The starting design was a 122-residue nanobody that lay across the strands of an acetyltransferase-like protein from Pseudomonadota, touching it with all three CDRs and part of the framework.

Target sequence: MTDASTHDIAARIRHDADAGPGTQGRFSVTVDDVEAELVYGRDSAGQVTILHTGVPQAIGGRGVAGELVRAALDWVRAQGLKVHTACSYSRAWVARHPEYSSLTV

Starting nanobody: EVQLVESGGGVVQPGGSLRLSCAASGFVEEIISMYWYRQAAGIERELIASIINSGAHVYVDSVKGRFTISRDNSENTMYLQMNSLRAEDTGLYYCASWIHAPGEPRIFNYYWGQGTLVTVSS

Co-folded model of the target and the binder:
Amino acid sequence: MTDASTHDIAARIRHDADAGPGTQGRFSVTVDDVEAELVYGRDSAGQVTILHTGVPQAIGGRGVAGELVRAALDWVRAQGLKVHTACSYSRAWVARHPEYSSLTV
Amino acid sequence: EVQLVESGGGVVQPGGSLRLSCAASGFVEEIISMYWYRQAAGIERELIASIINSGAHVYVDSVKGRFTISRDNSENTMYLQMNSLRAEDTGLYYCASWIHAPGEPRIFNYYWGQGTLVTVSS
Repeated sequence: MTDASTHDIAARIRHDADAGPGTQGRFSVTVDDVEAELVYGRDSAGQVTILHTGVPQAIGGRGVAGELVRAALDWVRAQGLKVHTACSYSRAWVARHPEYSSLTV
Repeated sequence: EVQLVESGGGVVQPGGSLRLSCAASGFVEEIISMYWYRQAAGIERELIASIINSGAHVYVDSVKGRFTISRDNSENTMYLQMNSLRAEDTGLYYCASWIHAPGEPRIFNYYWGQGTLVTVSS
């Protein structure tokens, strides 16, 4: 049940890409007309910092934040980059998913 | 307006120590992450150390064991303790930071300091 629900969420994630070093980008998804997001920044070395993960309470507890983190990390891997998990949710998420630990700095 | 101000650079002999400071001034809501970069003559700026709001930190291999990054959240200040300095550590040291924009819940600004010069002369 939860796998099918999170698959649907993952498929709807949008990525508003950053414009390079010193700028921020955003992953977002709308669930039940409520928007959730992950905000990241690019540092001057081109690496990624996850700055904020925000899931409104109305859609909390449904795996939305985890799917946003996964999408961001999959994108970082595809870009050949590394990531600082500065938001507490993303840091805890990576601790629970050690297959992503090599991306983190 | 937020500004990052470095201090503590100077001239030191090989094997010596320096402590750099980076203070965020102005109306600061939340500092998310802070970084030290260095730039030697003719080389692109390189990241050497970082620290995030939890205190977690990373160093590049060339400075591990010699440099220590720390932050004082109550003073919005980051430090770089540099020990066992070598001639190749000579350069301009910059701090940078992602800082939460005041009153804007999902907007962050990236700031640079002006740099502080470290010279390790034999």

Numbering is sequential along each chain and follows no antibody scheme. In CDR3, Trp98, Arg106, Phe108 and Tyr110 covered the target surface around Gly22, Gln24, Glu37 and Leu51. CDR1 met target Thr49 and Leu51, CDR2 reached target His84, Ala86 and Val105, and the framework rested against the target's Ser44 loop. All structures and binding changes here were computed, not measured.

With Y35F, the first substitution, binding was predicted to be poorer. In CDR1, Tyr35 had hydrogen-bonded to target Thr49, and the variant could not be placed reliably on the target. Phenylalanine keeps the ring and lacks only the hydroxyl, which suggested that this polar group mattered.

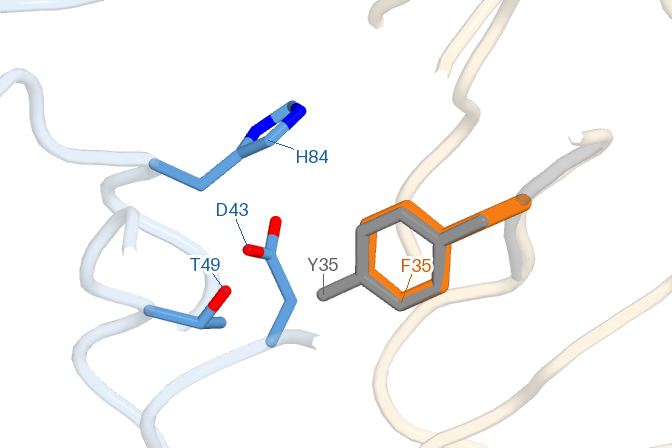
Y35F on the starting pose, with the old side chain gray, the new one orange, and target Asp43, Thr49 and His84 blue. Each close-up shows one of several predicted models, with close polar atoms joined by dashes; the discussion ignores those that don't recur across predictions.

When N53F, F108H and Y110H went in together, predicted affinity fell, and no dependable pose emerged. CDR2's Asn53 had only grazed target Ala86, whereas Phe108 and Tyr110 had packed on the target's strands and adjoining loop. Smaller, more polar histidines may have filled those sites poorly, though the three effects could not be separated.

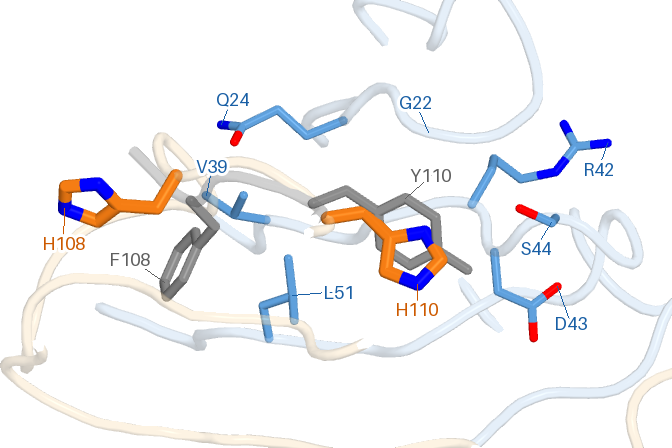
F108H and Y110H on the starting pose, near target Gly22, Val39, Ser44 and Leu51.

The Y110F variant was predicted to bind worse. Binder Tyr110 had packed against target Gly22 and Asp43 and hydrogen-bonded to the Ser44 backbone. The new pose was uncertain, but a ring without its hydroxyl apparently could not hold this loop as well.

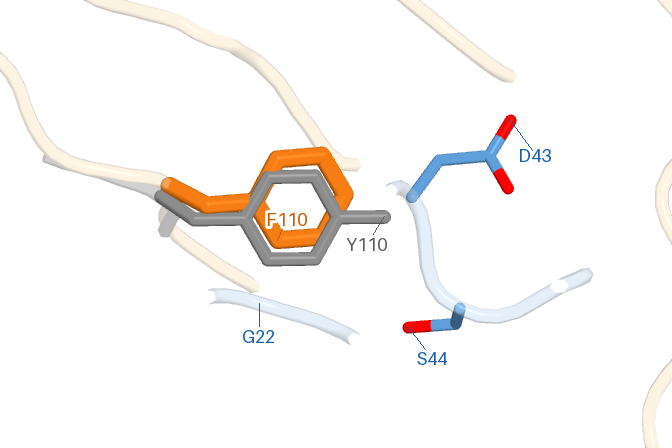
Y110F on the starting pose, beside target Gly22, Asp43 and Ser44.

The combined effect of I32Y, V58M and F108D was to reduce modelled engagement. Binder Ile32 had rested on target Leu51, Val58 on target Val105, and Phe108 on target Val39, Leu51 and His52. A carboxylate on that largely nonpolar patch was a plausible cause, but there was no trustworthy structure to check.

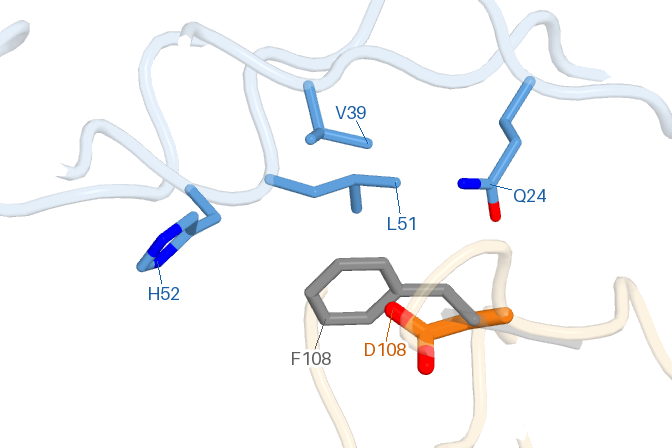
F108D on the starting pose, among target Gln24, Val39, Leu51 and His52.

Carrying N53L, R106N and F108D, the nanobody was expected to bind less strongly, and its placement was unresolved. Asn53 had little contact to lose, but Arg106 had formed a salt bridge with target Glu37. Removing that positive charge while replacing a nearby ring with an acid may have hurt both electrostatics and packing.

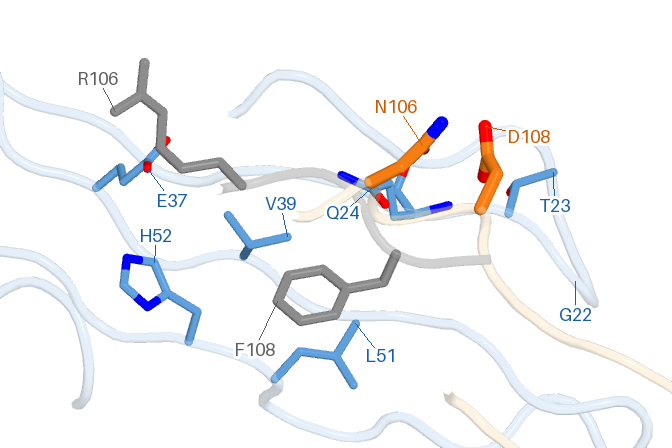
R106N and F108D on the starting pose, near target Gln24, Glu37, Val39 and Leu51.

Once Y110R was in the sequence, computed affinity was lower, with no reliable pose. Arginine might in principle have paired with target Asp43, but its flexible chain probably could not reproduce tyrosine's combination of flat packing and a well-positioned hydrogen bond.

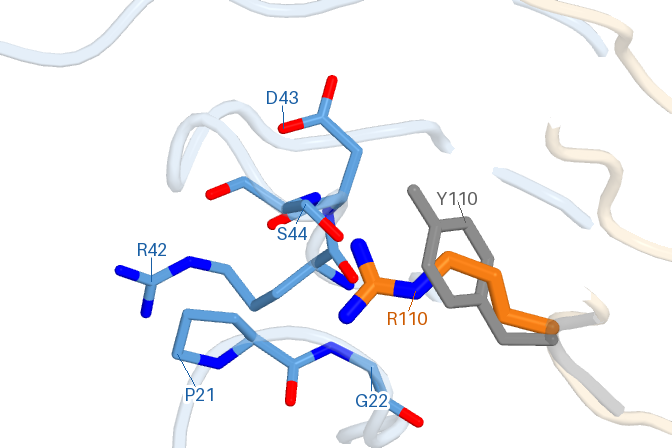
Y110R on the starting pose, near target Gly22, Arg42, Asp43 and Ser44.

With Y35R, I52L and W98Q, predicted binding was poorer. This step replaced the tyrosine bonded to target Thr49, reshaped the CDR2 side chain lying on target His84 and Ala86, and removed CDR3's broad indole. The complex was too uncertain to interpret, although losing two aromatic residues seemed the likelier problem.

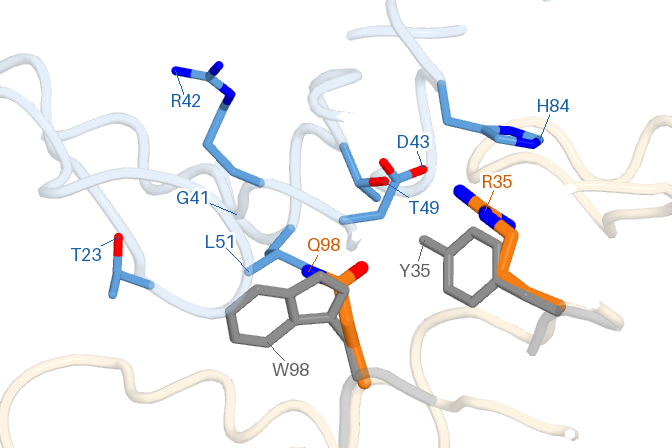
W98Q and Y35R on the starting pose, near target Gly41, Thr49, Leu51 and His84.

When Y35V was introduced, modelled affinity dropped, and the variant had no convincing pose. Valine is short and cannot make tyrosine's hydrogen bond to target Thr49. Taken with the phenylalanine and arginine variants, this suggested that the site favored a hydroxyl held out on a rigid ring.

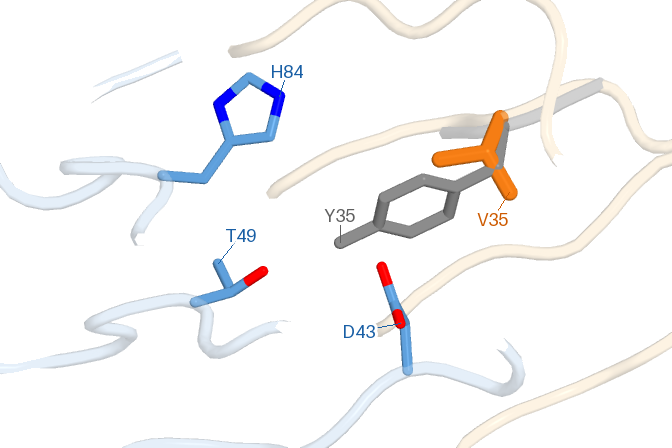
Y35V on the starting pose, facing target Asp43, Thr49 and His84.

The W98F variant was expected to bind worse. Binder Trp98 had spread over target Gly22, Thr23, Gln24, Gly41 and Leu51. Glycines leave the backbone exposed to a large flat ring, and phenylalanine probably covered too little of it, though its own contacts could not be established.

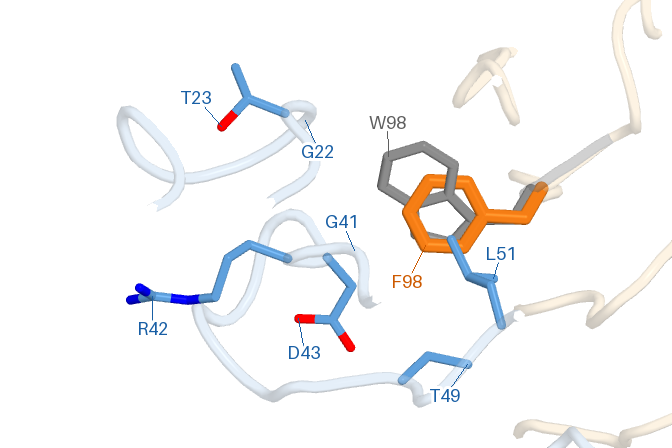
W98F on the starting pose, over target Gly22, Thr23, Gly41 and Leu51.

S50G reduced predicted engagement relative to the current lead, still the starting design. In CDR2, Ser50 had hydrogen-bonded to target His84. No dependable pose was obtained, but glycine leaves no side chain to meet the histidine and also loosens the backbone, and either could have contributed.

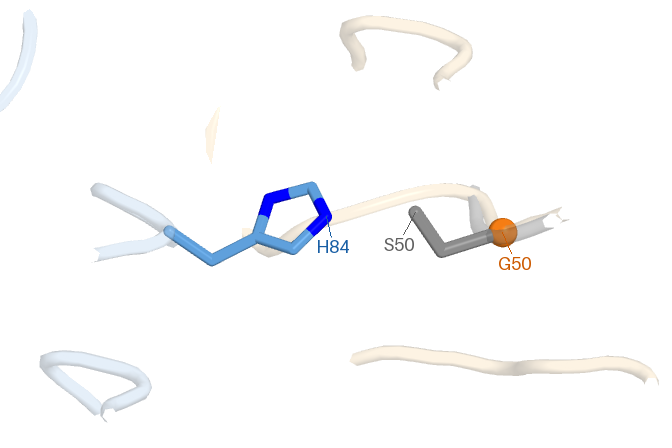
S50G on the starting pose, next to target His84.

With F108I, the nanobody was predicted to bind more strongly, and this variant became the current lead. Ile108 kept the backbone hydrogen bond to target Gln24 and the packing on Leu51, but gave up target Val39 and His52. Elsewhere, binder Leu47 gained contact with target Ser44 and binder Ser50 bonded to target Gln47, while Arg106 lost its backbone bond to target Gln24. A smaller hydrophobic residue evidently sufficed, and the gain may have come from those wider adjustments.

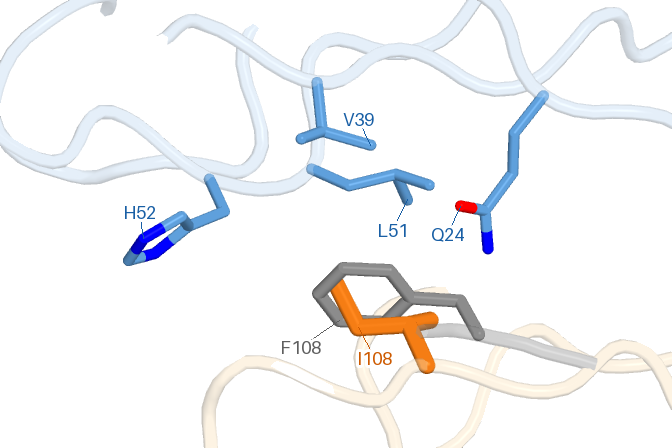
F108I among target Gln24, Val39, Leu51 and His52.

Once S33V, H100R and I108F were added, computed affinity was higher, and all three were carried forward. The restored Phe108 regained target Val39 and His52. In CDR1, Ser33 had brushed target Leu51, whereas Val33 lightly met target Thr49, His84 and Ala86. CDR3 position 100 made no consistent contact before or after.

The pose also shifted. Binder Arg106 recovered its bond to target Gln24, Trp98 reached target Arg42, and Tyr35 let go of target Asp43. Since position 108 was back where it began, the advantage over the start lay with S33V, H100R or both.

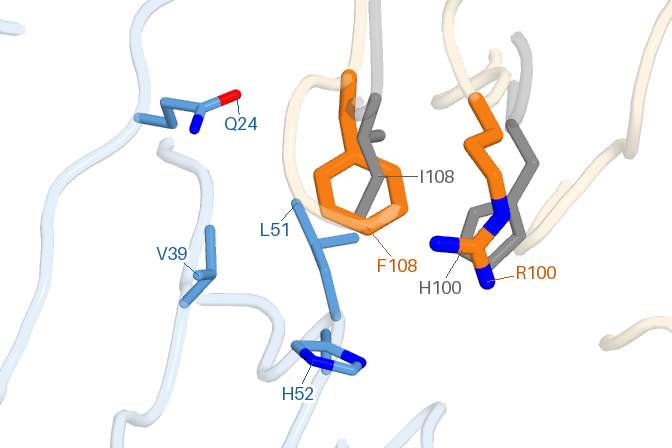
I108F and H100R, shown with target Gln24, Val39, Leu51 and His52.

With E104S, predicted binding was comparable, and the current lead stayed. Neither glutamate nor serine at this CDR3 position touched the target consistently, which probably explained why removing the charge mattered so little.

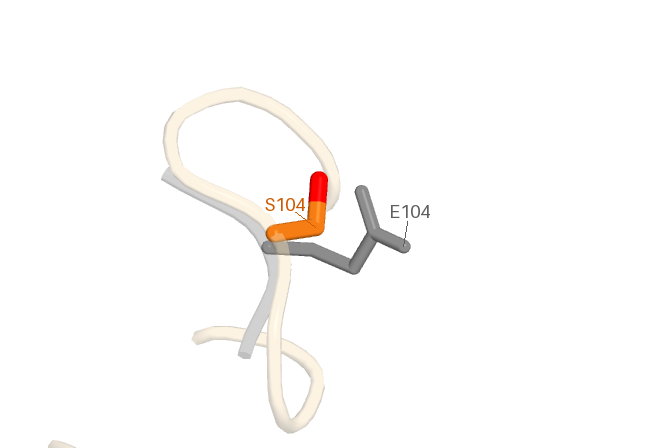
E104S, with no target residue close enough to be drawn.

When I52W was put into CDR2, modelled affinity held. In the current lead, Ile52 lay against target Ala86 and Arg91, whereas tryptophan packed on target Gln47, His84 and Val105 and hydrogen-bonded to Thr49. Meanwhile, binder Tyr35 and Tyr37 lost their bonds to target Thr49 and Asp43, respectively. Gains and losses seemed to cancel, and the substitution was not kept.

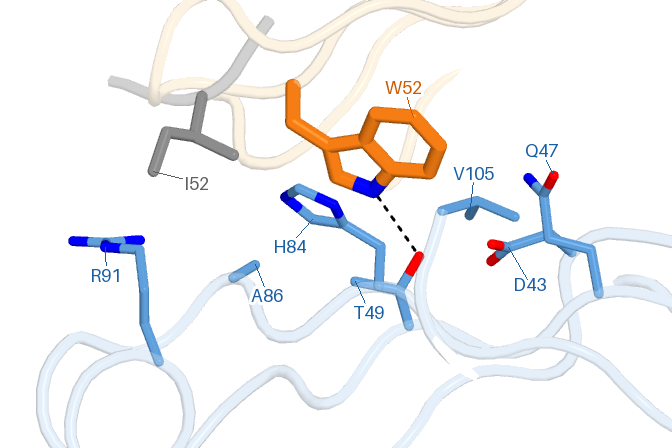
I52W among target Gln47, Thr49, His84, Ala86, Arg91 and Val105.

The S50P variant was predicted to bind about equally and was set aside. Proline replaced the hydrogen bond to target His84 with packing, while binder Trp98 gained target Thr49 and Val58 lost target Val105. Read alongside glycine, this suggested that the bond was dispensable provided a small side chain still met the histidine.

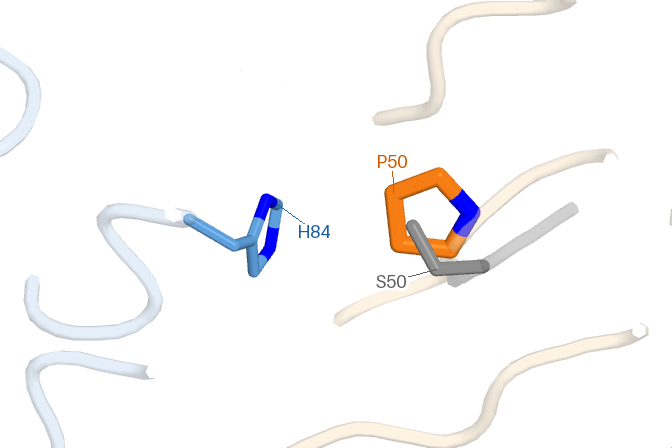
S50P next to target His84.

Together, I52L, A56N and H57A left computed engagement comparable to that of the current lead, which was retained. Within CDR2, Leu52 kept target Ala86 but lost Arg91, position 56 lost a glancing contact with that same arginine, and position 57 had no steady partner either way. Contact with this target helix appeared to count for little.

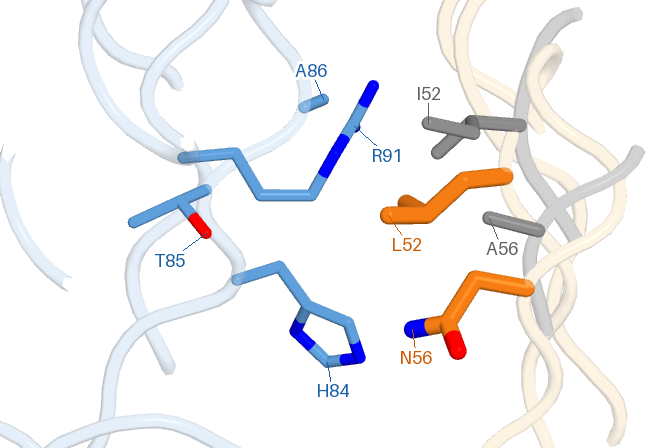
I52L and A56N near target His84, Thr85, Ala86 and Arg91.

Carrying A96Q, the nanobody was expected to bind more strongly and became the current lead. At the base of CDR3, alanine had made no steady contact, and glutamine only just reached target Asp43. However, binder Tyr35 gained a hydrogen bond to target Gln47 and Trp98 gained one to target Asp43, while Tyr37's bond to that aspartate and Trp98's packing on target Arg42 disappeared. The benefit was probably indirect, with the longer polar side chain helping to position its aromatic neighbors.

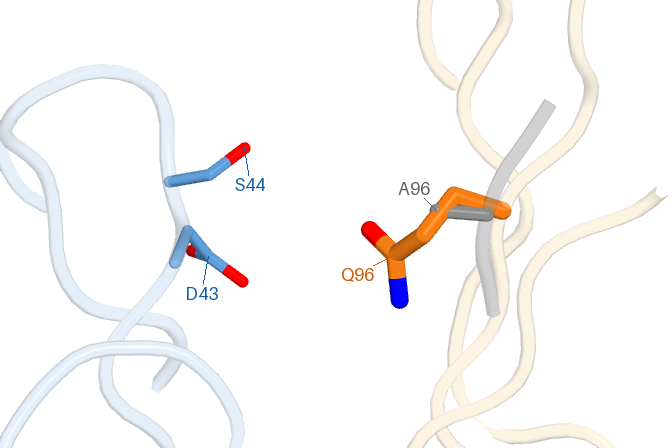
A96Q beside target Asp43 and Ser44.

Once V33I was in the sequence, predicted affinity was far lower, so valine stayed. Isoleucine packed against target Thr49 and His84, which valine had only skimmed. Although binder Trp98 and Trp112 also gained contacts, Tyr35 lost both its bond to target Gln47 and its packing on His84, and framework Tyr37 came off target Ala45. One extra carbon may have been enough to crowd Tyr35 out of place.

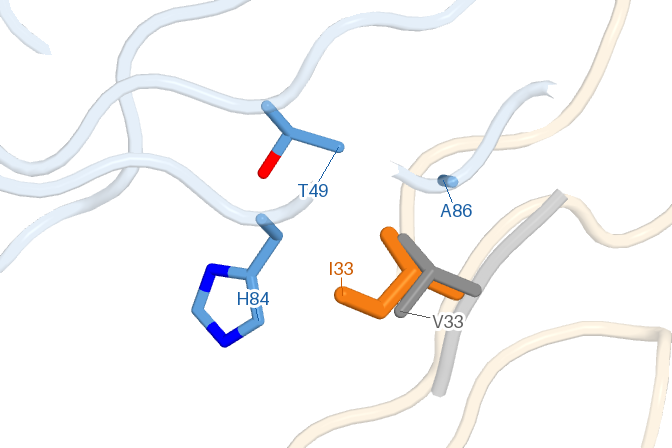
V33I facing target Thr49, His84 and Ala86.

With R106H, modelled binding was poorer, and arginine was retained. Histidine preserved the backbone bond to target Gln24 and still packed on target Glu37, but a hydrogen bond replaced the salt bridge. Histidine is mostly neutral, so the charge pair was apparently worth more than relief from the like charge of nearby target Arg26.

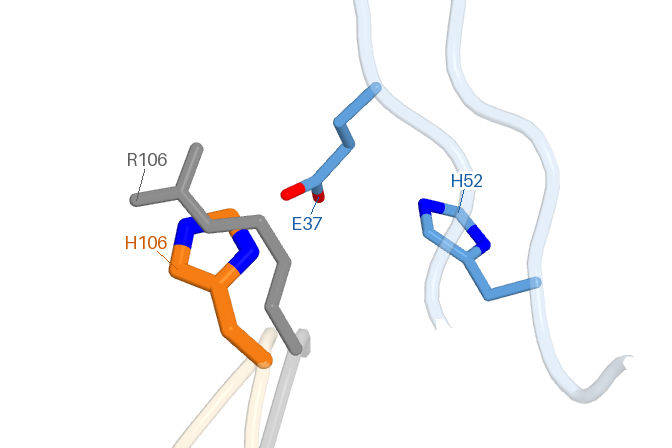
R106H near target Glu37 and His52.

The best design overall was the lead obtained with A96Q. It differed from the start by S33V, A96Q and H100R, had a confidently modelled interface, and was predicted to bind far better.

Final nanobody: EVQLVESGGGVVQPGGSLRLSCAASGFVEEIIVMYWYRQAAGIERELIASIINSGAHVYVDSVKGRFTISRDNSENTMYLQMNSLRAEDTGLYYCQSWIRAPGEPRIFNYYWGQGTLVTVSS

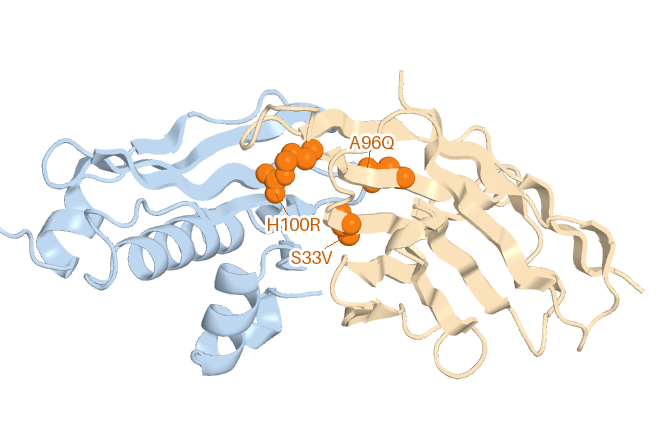
The whole final complex, with the target pale blue, the binder pale orange, and side chains that differ from the start as orange spheres.

Against this target, the predictions favored a binder built around broad packing and well-placed polar groups. In CDR3, that meant tryptophan at 98 over target Gly22, Gly41 and Leu51, a hydrophobic phenylalanine or isoleucine at 108, and arginine at 106 to pair with target Glu37. Tyrosines were preferred at binder positions 35 and 110, bonding to target Thr49 and the Ser44 backbone. Glutamine at 96 helped despite little direct contact, as did Val33 and Arg100 taken as a pair.

CDR2 was more forgiving, accepting serine or proline at 50 and several hydrophobic shapes at 52. The predictions argued against removing either tyrosine hydroxyl, shrinking Trp98, losing the charge at 106 or placing glycine at 50. Polar or acidic residues at 108 also fared poorly, though they appeared only in combinations. The sharpest predicted penalty came from enlarging Val33 to isoleucine, whose closer packing seemed to come at the expense of Tyr35.